User: The target is hydroxyacid-oxoacid transhydrogenase from Enterobacterales.

Target sequence: MSGSGAVAKLNEKKEREAVTLVALYVAWKERFAVPVAAELVAREQPEHLREYFWVRLEHYRLVSAQFPDKNAPEYARKEDEIKK

Starting nanobody, numbered sequentially along the chain: QVQLQESGGGLVQPGGSLRLSCAASGFTFSKNSMYWVRQAPEKGLEWVSTISDDGSTKYYKESVKGRFTVSRDNAKNTLYLQMNSLKPEDAAQYYCATVDYDSSGQLEAYRGQGTQVTVSS

A model of the two together, with the target as the first chain:
């Protein structure tokens, strides 16, 4: 792809948005669900955005660490509610 | 062919309230955690809130905690964000988003076109 300056900038912005959303998801899965392999996810990101992925992932890991972990008691996630 | 469509944005005065909706189709809504994110001019995408697939667990960015409430109705495939005590710094384009594996097994991010929230000063 040989985008011009304006088109290349728009595509980069959309790619950065997608990368940050994937990083958010990975951090949430690591903290609250079945972890995904961050290294594998990073390899699937555009090569020029892999460092950005790690920066965003570290940011969201810090955010998610502020909340109770997946083993902490939380309301409405309890097995007793699901079984009923 | 995931589709997400936000609505409910508008112009409000500081201290006002808005309720955003996000209509979802093309995927199993009830099996996906959902996110609200927002973007103000010249800023990157900012996380606002997360809600678990069954709605049982909700997380908020510190600056909106106590003012915003995320909820979902899995029977209607709809995600909501109730925004109270709105401040000028809340003005942004709001997107609902999810992340899921595509047919090739790679993680793909999805978001709608967004809905604009403007808070008059």

Model: All structures and outcomes here are computed predictions, untested by experiment.

User: Up, down or flat: binding with isoleucine in place of the binder's Thr50 and threonine in place of Ser56?

Model: Down, by prediction. In CDR2, Thr50 rests against target Trp28. The larger isoleucine also reaches target Leu24, but the binder shifts, suggesting that the bulk is awkward to accommodate. Position 56 makes no lasting contact either way. The starting design remains the incumbent.

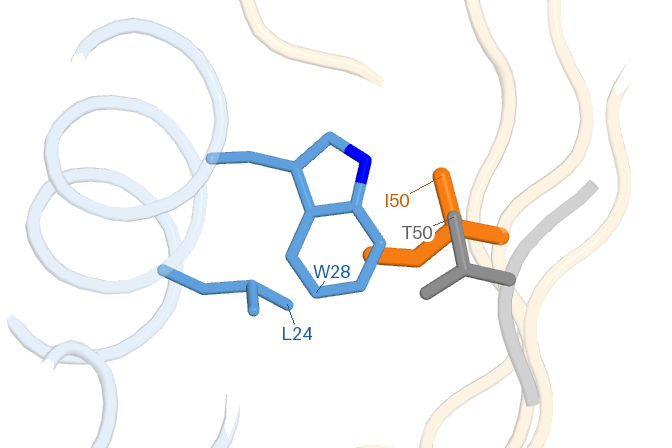
Isoleucine in place of Thr50 near target Leu24 and Trp28, with the old side chain gray, the new one orange and target residues blue. Here and below, any dashes link polar atoms that lie close in one sampled model; the discussion ignores those that don't recur across predictions.

User: How do glutamate in place of Asp54 and isoleucine in place of Ser56 alter recognition?

Model: Predicted recognition improves. Neither CDR2 position holds a steady contact with the target before or after, so their contacts don't explain the gain. Both changes carry forward in the new incumbent.

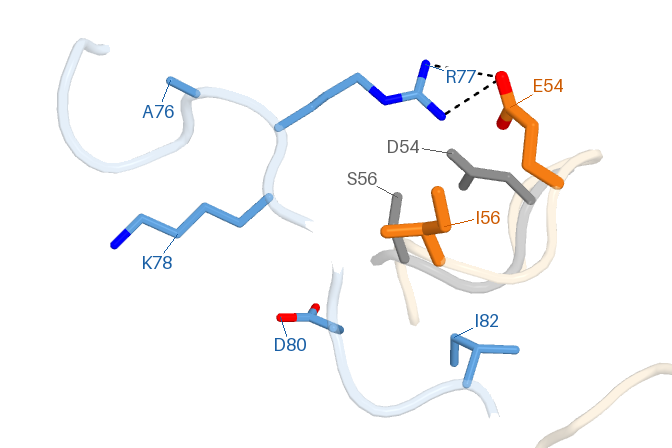
Glutamate in place of Asp54 and isoleucine in place of Ser56, with target Arg77, Lys78 and Asp80.

User: Would swapping the incumbent for a variant with serine in place of Thr50 and arginine in place of Tyr59 improve our hit?

Model: No, a large predicted setback. Serine still meets target Trp28. Arginine keeps tyrosine's contacts with target Trp28, Phe32 and Phe67, adding a hydrogen bond to the target's Pro68 backbone. The binder shifts: its Ser33 and Tyr35 engage Trp28, its Trp47 leaves that ring, and its Gln106 loses target Glu44. A charged chain may suit this aromatic patch less than a ring does.

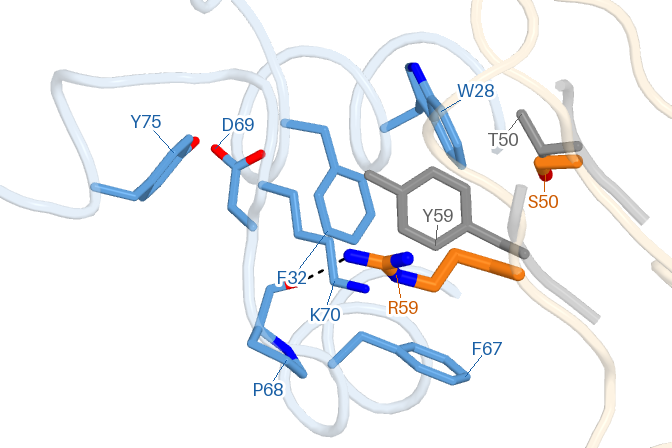
Serine in place of Thr50 and arginine in place of Tyr59, with target Trp28, Phe32, Phe67 and Pro68.

User: Would I regret ordering leucine in place of Val99 and glycine in place of Ala109?

Model: Probably; predicted binding gets much worse. In CDR3, Val99 lies against target Leu21 and Tyr25, and Ala109 against target Ala18 and Leu21. The variant cannot be placed reliably. Leucine may crowd this helix, while glycine removes a contacting methyl group.

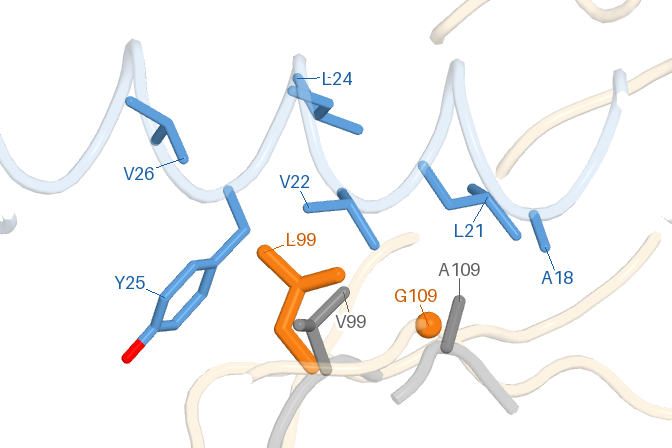
Leucine in place of Val99 and glycine in place of Ala109, overlaid on the incumbent's pose near target Ala18, Leu21 and Tyr25.

User: What do phenylalanine in place of Tyr101 and asparagine in place of Gln106 do to the strength of the complex?

Model: They are predicted to weaken it. Tyr101 grazes target Tyr25 and Val36, whereas phenylalanine, lacking the hydroxyl, makes no lasting contact. The shorter amide at 106 still meets target Glu44. These small differences leave the cause unclear.

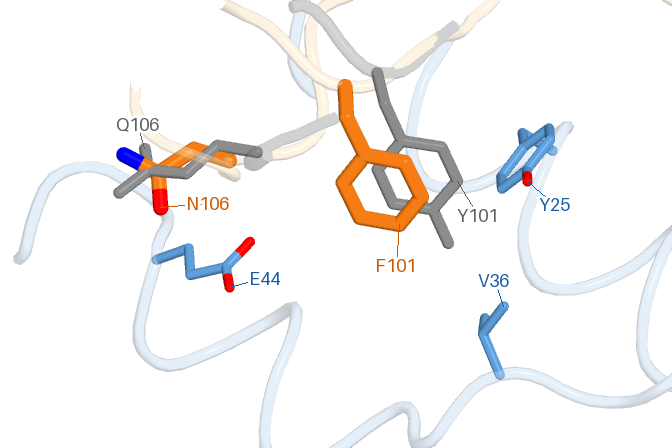
Phenylalanine in place of Tyr101 and asparagine in place of Gln106, with target Tyr25, Val36 and Glu44.

User: Up, down or flat with phenylalanine in place of Ala97 and histidine in place of Leu107?

Model: Far down, in the model. Position 97 trades target Leu21 for Leu24. Leu107 nestles against target Val22, Tyr25 and Val41; histidine keeps only Val41 and hydrogen-bonds to target Glu44. The binder moves, separating its Leu45 from target Thr20 and its Tyr59 from target Trp28 and Phe67. The new polar bonds apparently cannot repay the lost packing.

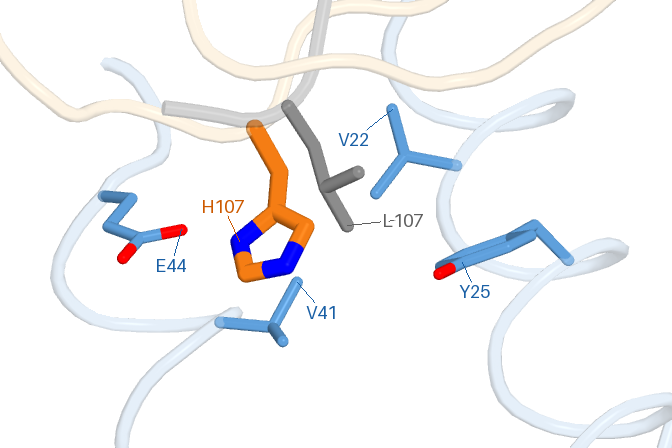
Histidine in place of Leu107, with target Val22, Tyr25, Val41 and Glu44.

User: How does recognition respond to glycine in place of Leu107 and asparagine in place of Glu108?

Model: Predicted recognition worsens sharply, and no dependable binding arrangement emerges. Glu108 has no steady partner on the target, so stripping leucine from its hydrophobic patch is the likelier cause, though this step doesn't isolate it.

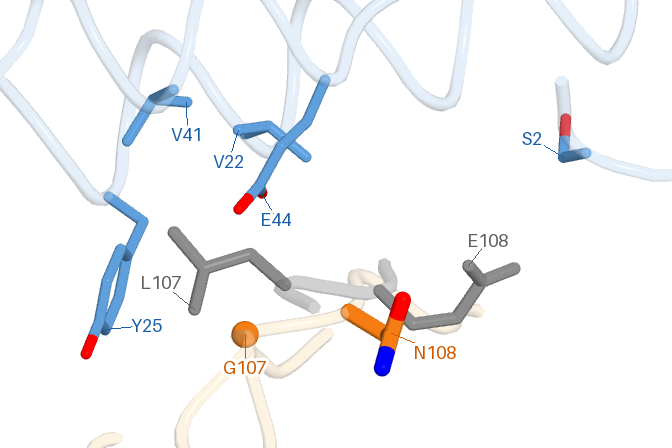
Glycine in place of Leu107 and asparagine in place of Glu108, overlaid on the incumbent's pose near target Val22, Tyr25 and Val41.

User: Would lysine in place of Gln106 and methionine in place of Leu107 improve on the incumbent?

Model: No, a predicted setback. Lysine only brushes target Glu44, which glutamine rests against, and forms no salt bridge. Methionine keeps leucine's partners and adds target Val36, but binder Val99 loses target Leu21. Extra reach seems not to offset looser contacts nearby.

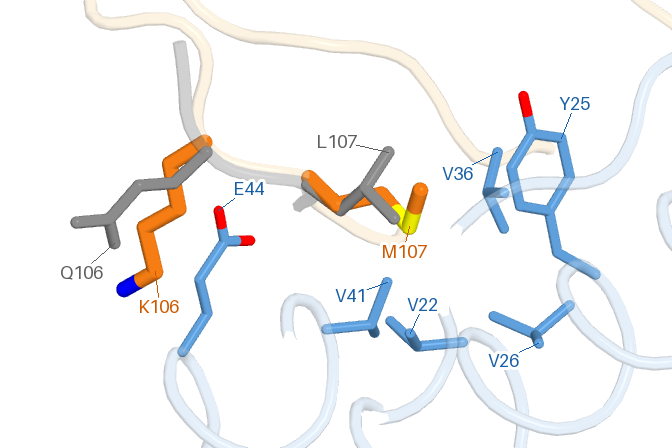
Lysine in place of Gln106 and methionine in place of Leu107, with target Tyr25, Val36 and Glu44.

User: Is tryptophan in place of Tyr35, with phenylalanine in place of Ala109, an order I'd regret?

Model: Probably; expected binding is much worse. Tyr35 in CDR1 touches target Leu24, and Ala109 sits against the same helix. Both replacements are bulkier and may not fit, but the variant's placement is too uncertain to tell.

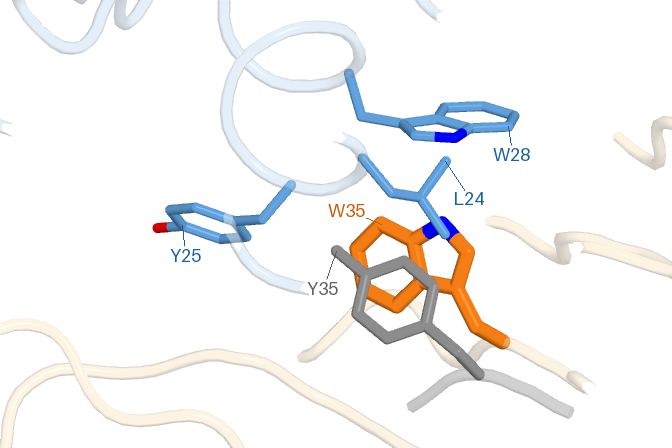
Tryptophan in place of Tyr35, with target Leu24, Tyr25 and Trp28.

User: What happens to the complex's strength with isoleucine in place of Thr50 and glutamine in place of Tyr101?

Model: Its computed strength falls greatly. Isoleucine keeps target Trp28, but binder Trp47 loses target Leu24, and glutamine gives up Tyr101's light contacts. As in the first step, isoleucine here may disturb the surrounding fit.

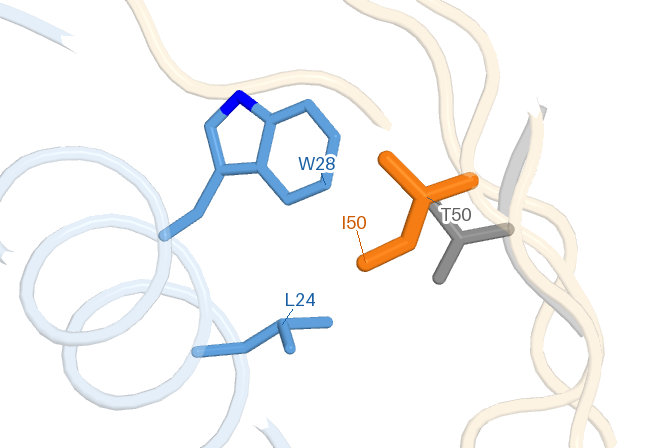
Isoleucine in place of Thr50, with target Leu24 and Trp28.

User: Up, down or flat with leucine in place of Gly105 and isoleucine in place of Leu107?

Model: Far down, by prediction. Isoleucine retains target Val22, Tyr25 and Val41. The new Leu105 skims target Glu44, while binder Gln106 loses it. CDR3 may depend on glycine's backbone freedom, on leucine's shape at 107, or on both.

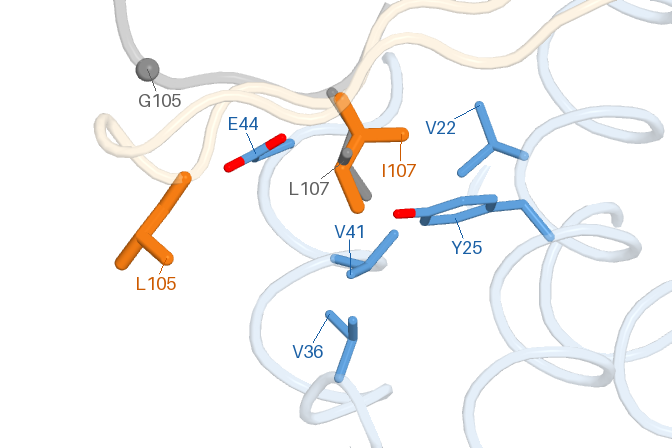
Leucine in place of Gly105 and isoleucine in place of Leu107, with target Val22, Tyr25, Val41 and Glu44.

User: How do tyrosine in place of Val99 and valine in place of Leu107 alter recognition?

Model: Modelled recognition becomes much worse, with no trustworthy placement. Both original residues touch target Tyr25. Tyrosine could overfill the space at 99, while the shorter valine could fall short of leucine's partners.

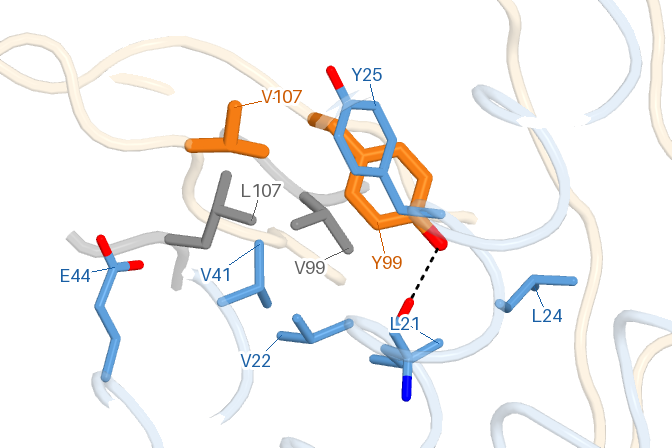
Tyrosine in place of Val99 and valine in place of Leu107, with target Leu21, Val22 and Tyr25.

User: Would switching to tryptophan in place of both Thr50 and Leu107 improve our hit?

Model: No, a large predicted setback. The model finds no convincing arrangement. These big rings may crowd target Trp28 from position 50 and the target's Val22, Tyr25 and Val41 from 107.

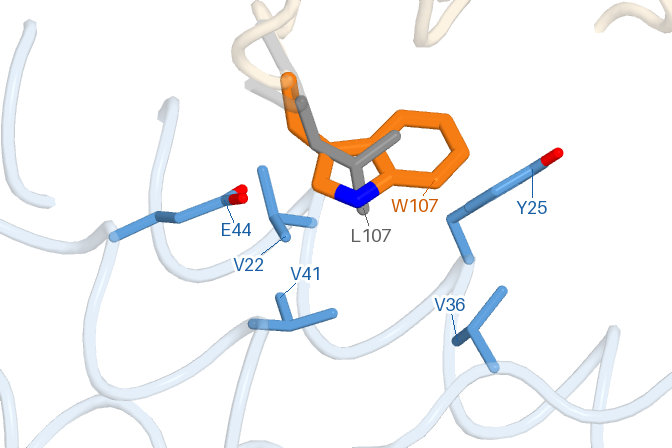
Tryptophan in place of Leu107, with target Val22, Tyr25 and Val41.

User: Would I regret ordering valine in place of Tyr101 and arginine in place of Gly105?

Model: Probably; predicted binding drops steeply. Valine loses tyrosine's glancing contacts with target Tyr25 and Val36, and arginine only grazes target Glu44. That hardly explains so large a loss; these positions may help shape CDR3.

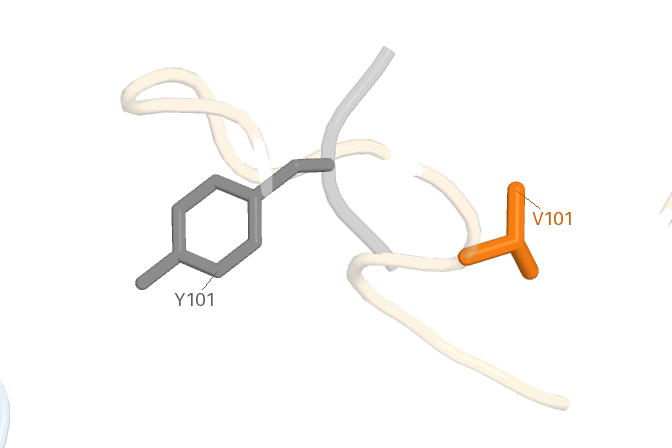
Valine in place of Tyr101, with the incumbent overlaid on the new pose and no target residue close enough to draw.

User: What do histidine in place of Tyr59 and glutamate in place of Leu107 do to the complex?

Model: They are predicted to weaken it greatly, leaving the binder's position unresolved. Histidine offers the target's aromatic patch a smaller, more polar ring, and glutamate would put a charge against target Val22 and Val41. Either could be costly.

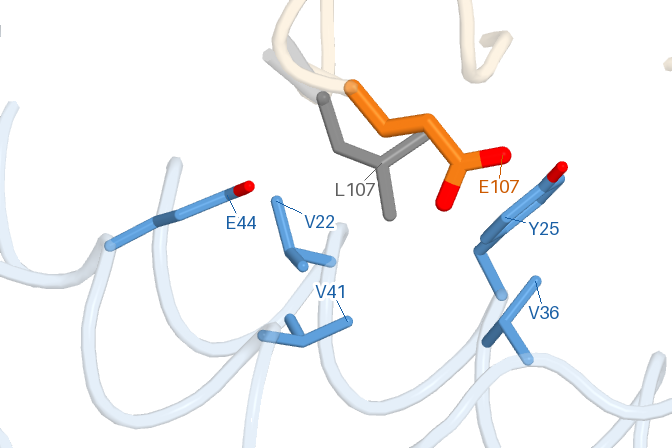
Glutamate in place of Leu107, overlaid on the incumbent's pose near target Val22, Tyr25 and Val41.

User: Up, down or flat with tyrosine in place of Gly55 and tryptophan in place of Tyr59?

Model: Up, by prediction. Tryptophan keeps target Trp28, Phe32 and Phe67, and its broader ring plausibly covers them better. Position 55 makes no lasting contact either way, though an indirect contribution is possible. Both changes join the incumbent.

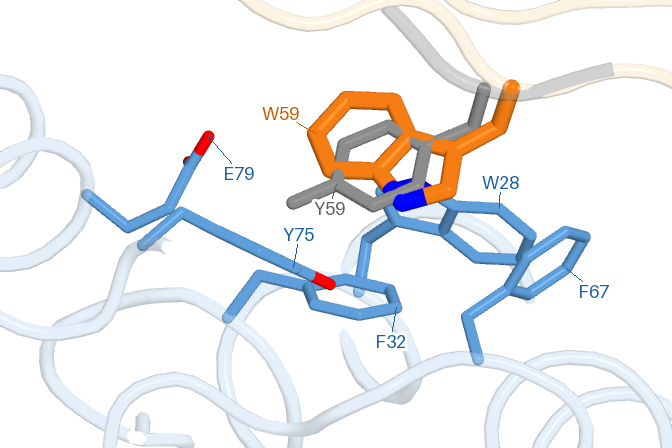
Tryptophan in place of Tyr59, with target Trp28, Phe32 and Phe67.

User: How is recognition affected by glutamate in place of Thr50 and valine in place of Tyr101?

Model: Predicted recognition worsens greatly, and the variant has no reliable placement. Glutamate may bury a charge beside target Trp28, where threonine sits, while valine removes the ring that brushes target Tyr25 and Val36.

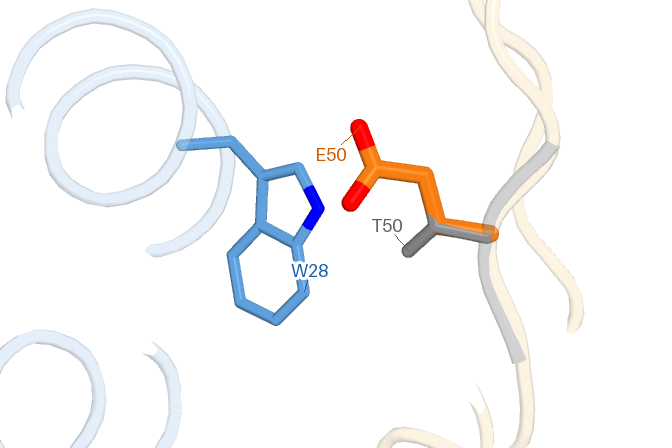
Glutamate in place of Thr50, overlaid on the incumbent's pose beside target Trp28.

User: Would trading the incumbent for a variant with tyrosine in place of Ser52 and glycine in place of Trp59 improve our hit?

Model: No, a large predicted setback. Glycine keeps only faint contact with target Trp28 and Phe67. Tyr52 reaches target Ala33, where serine has no steady partner, and binder Thr57 picks up target Phe32. Neither appears to make up for the missing ring.

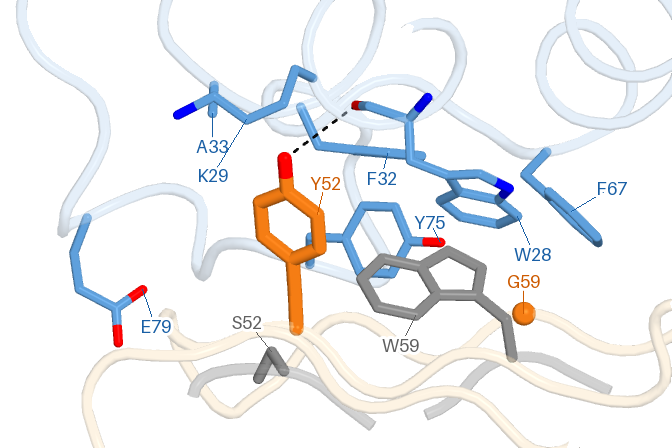
Tyrosine in place of Ser52 and glycine in place of Trp59, with target Trp28, Phe32, Ala33 and Phe67.

User: Which design is best overall?

Model: The one with glutamate in place of Asp54, tyrosine in place of Gly55, isoleucine in place of Ser56 and tryptophan in place of Tyr59. It is predicted to bind far better than the start, with a confidently modelled interface.

Its sequence: QVQLQESGGGLVQPGGSLRLSCAASGFTFSKNSMYWVRQAPEKGLEWVSTISDEYITKWYKESVKGRFTVSRDNAKNTLYLQMNSLKPEDAAQYYCATVDYDSSGQLEAYRGQGTQVTVSS

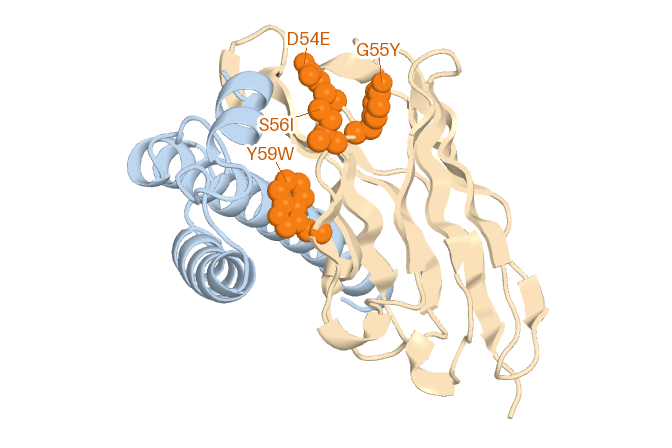
The final complex, with the target pale blue, the binder pale orange and side chains that differ from the start as orange spheres.

User: What does this target want from a binder?

Model: The predictions favor a closely fitted hydrophobic surface, although the changes come in pairs, so single-position preferences are inferences.

At binder position 59 they favor a large aromatic against target Trp28, Phe32 and Phe67, with the modest Thr50 alongside. In CDR3 they favor leucine at 107 against target Val22, Tyr25 and Val41, and the compact Ala97, Val99 and Ala109 around target Leu21. They also favor keeping the binder's Tyr101 and Gly105, its Gln106 against target Glu44 and its Tyr35 against target Leu24.

The framework contributes too, though no step varies it. Binder Val37 and Leu45 meet target Leu21, and binder Trp47 lies among target Leu24, Trp28, Tyr60, Val63 and Phe67. Binder Gln39 hydrogen-bonds to target Lys13, and binder Arg111 forms a salt bridge with target Glu17.

The predictions disfavor charges against the hydrophobic patches, extra bulk at the compact positions and glycine at 59 or 107. They favor leaving CDR3 intact and refining CDR2, since added contacts can come with weaker predicted binding when existing ones are lost.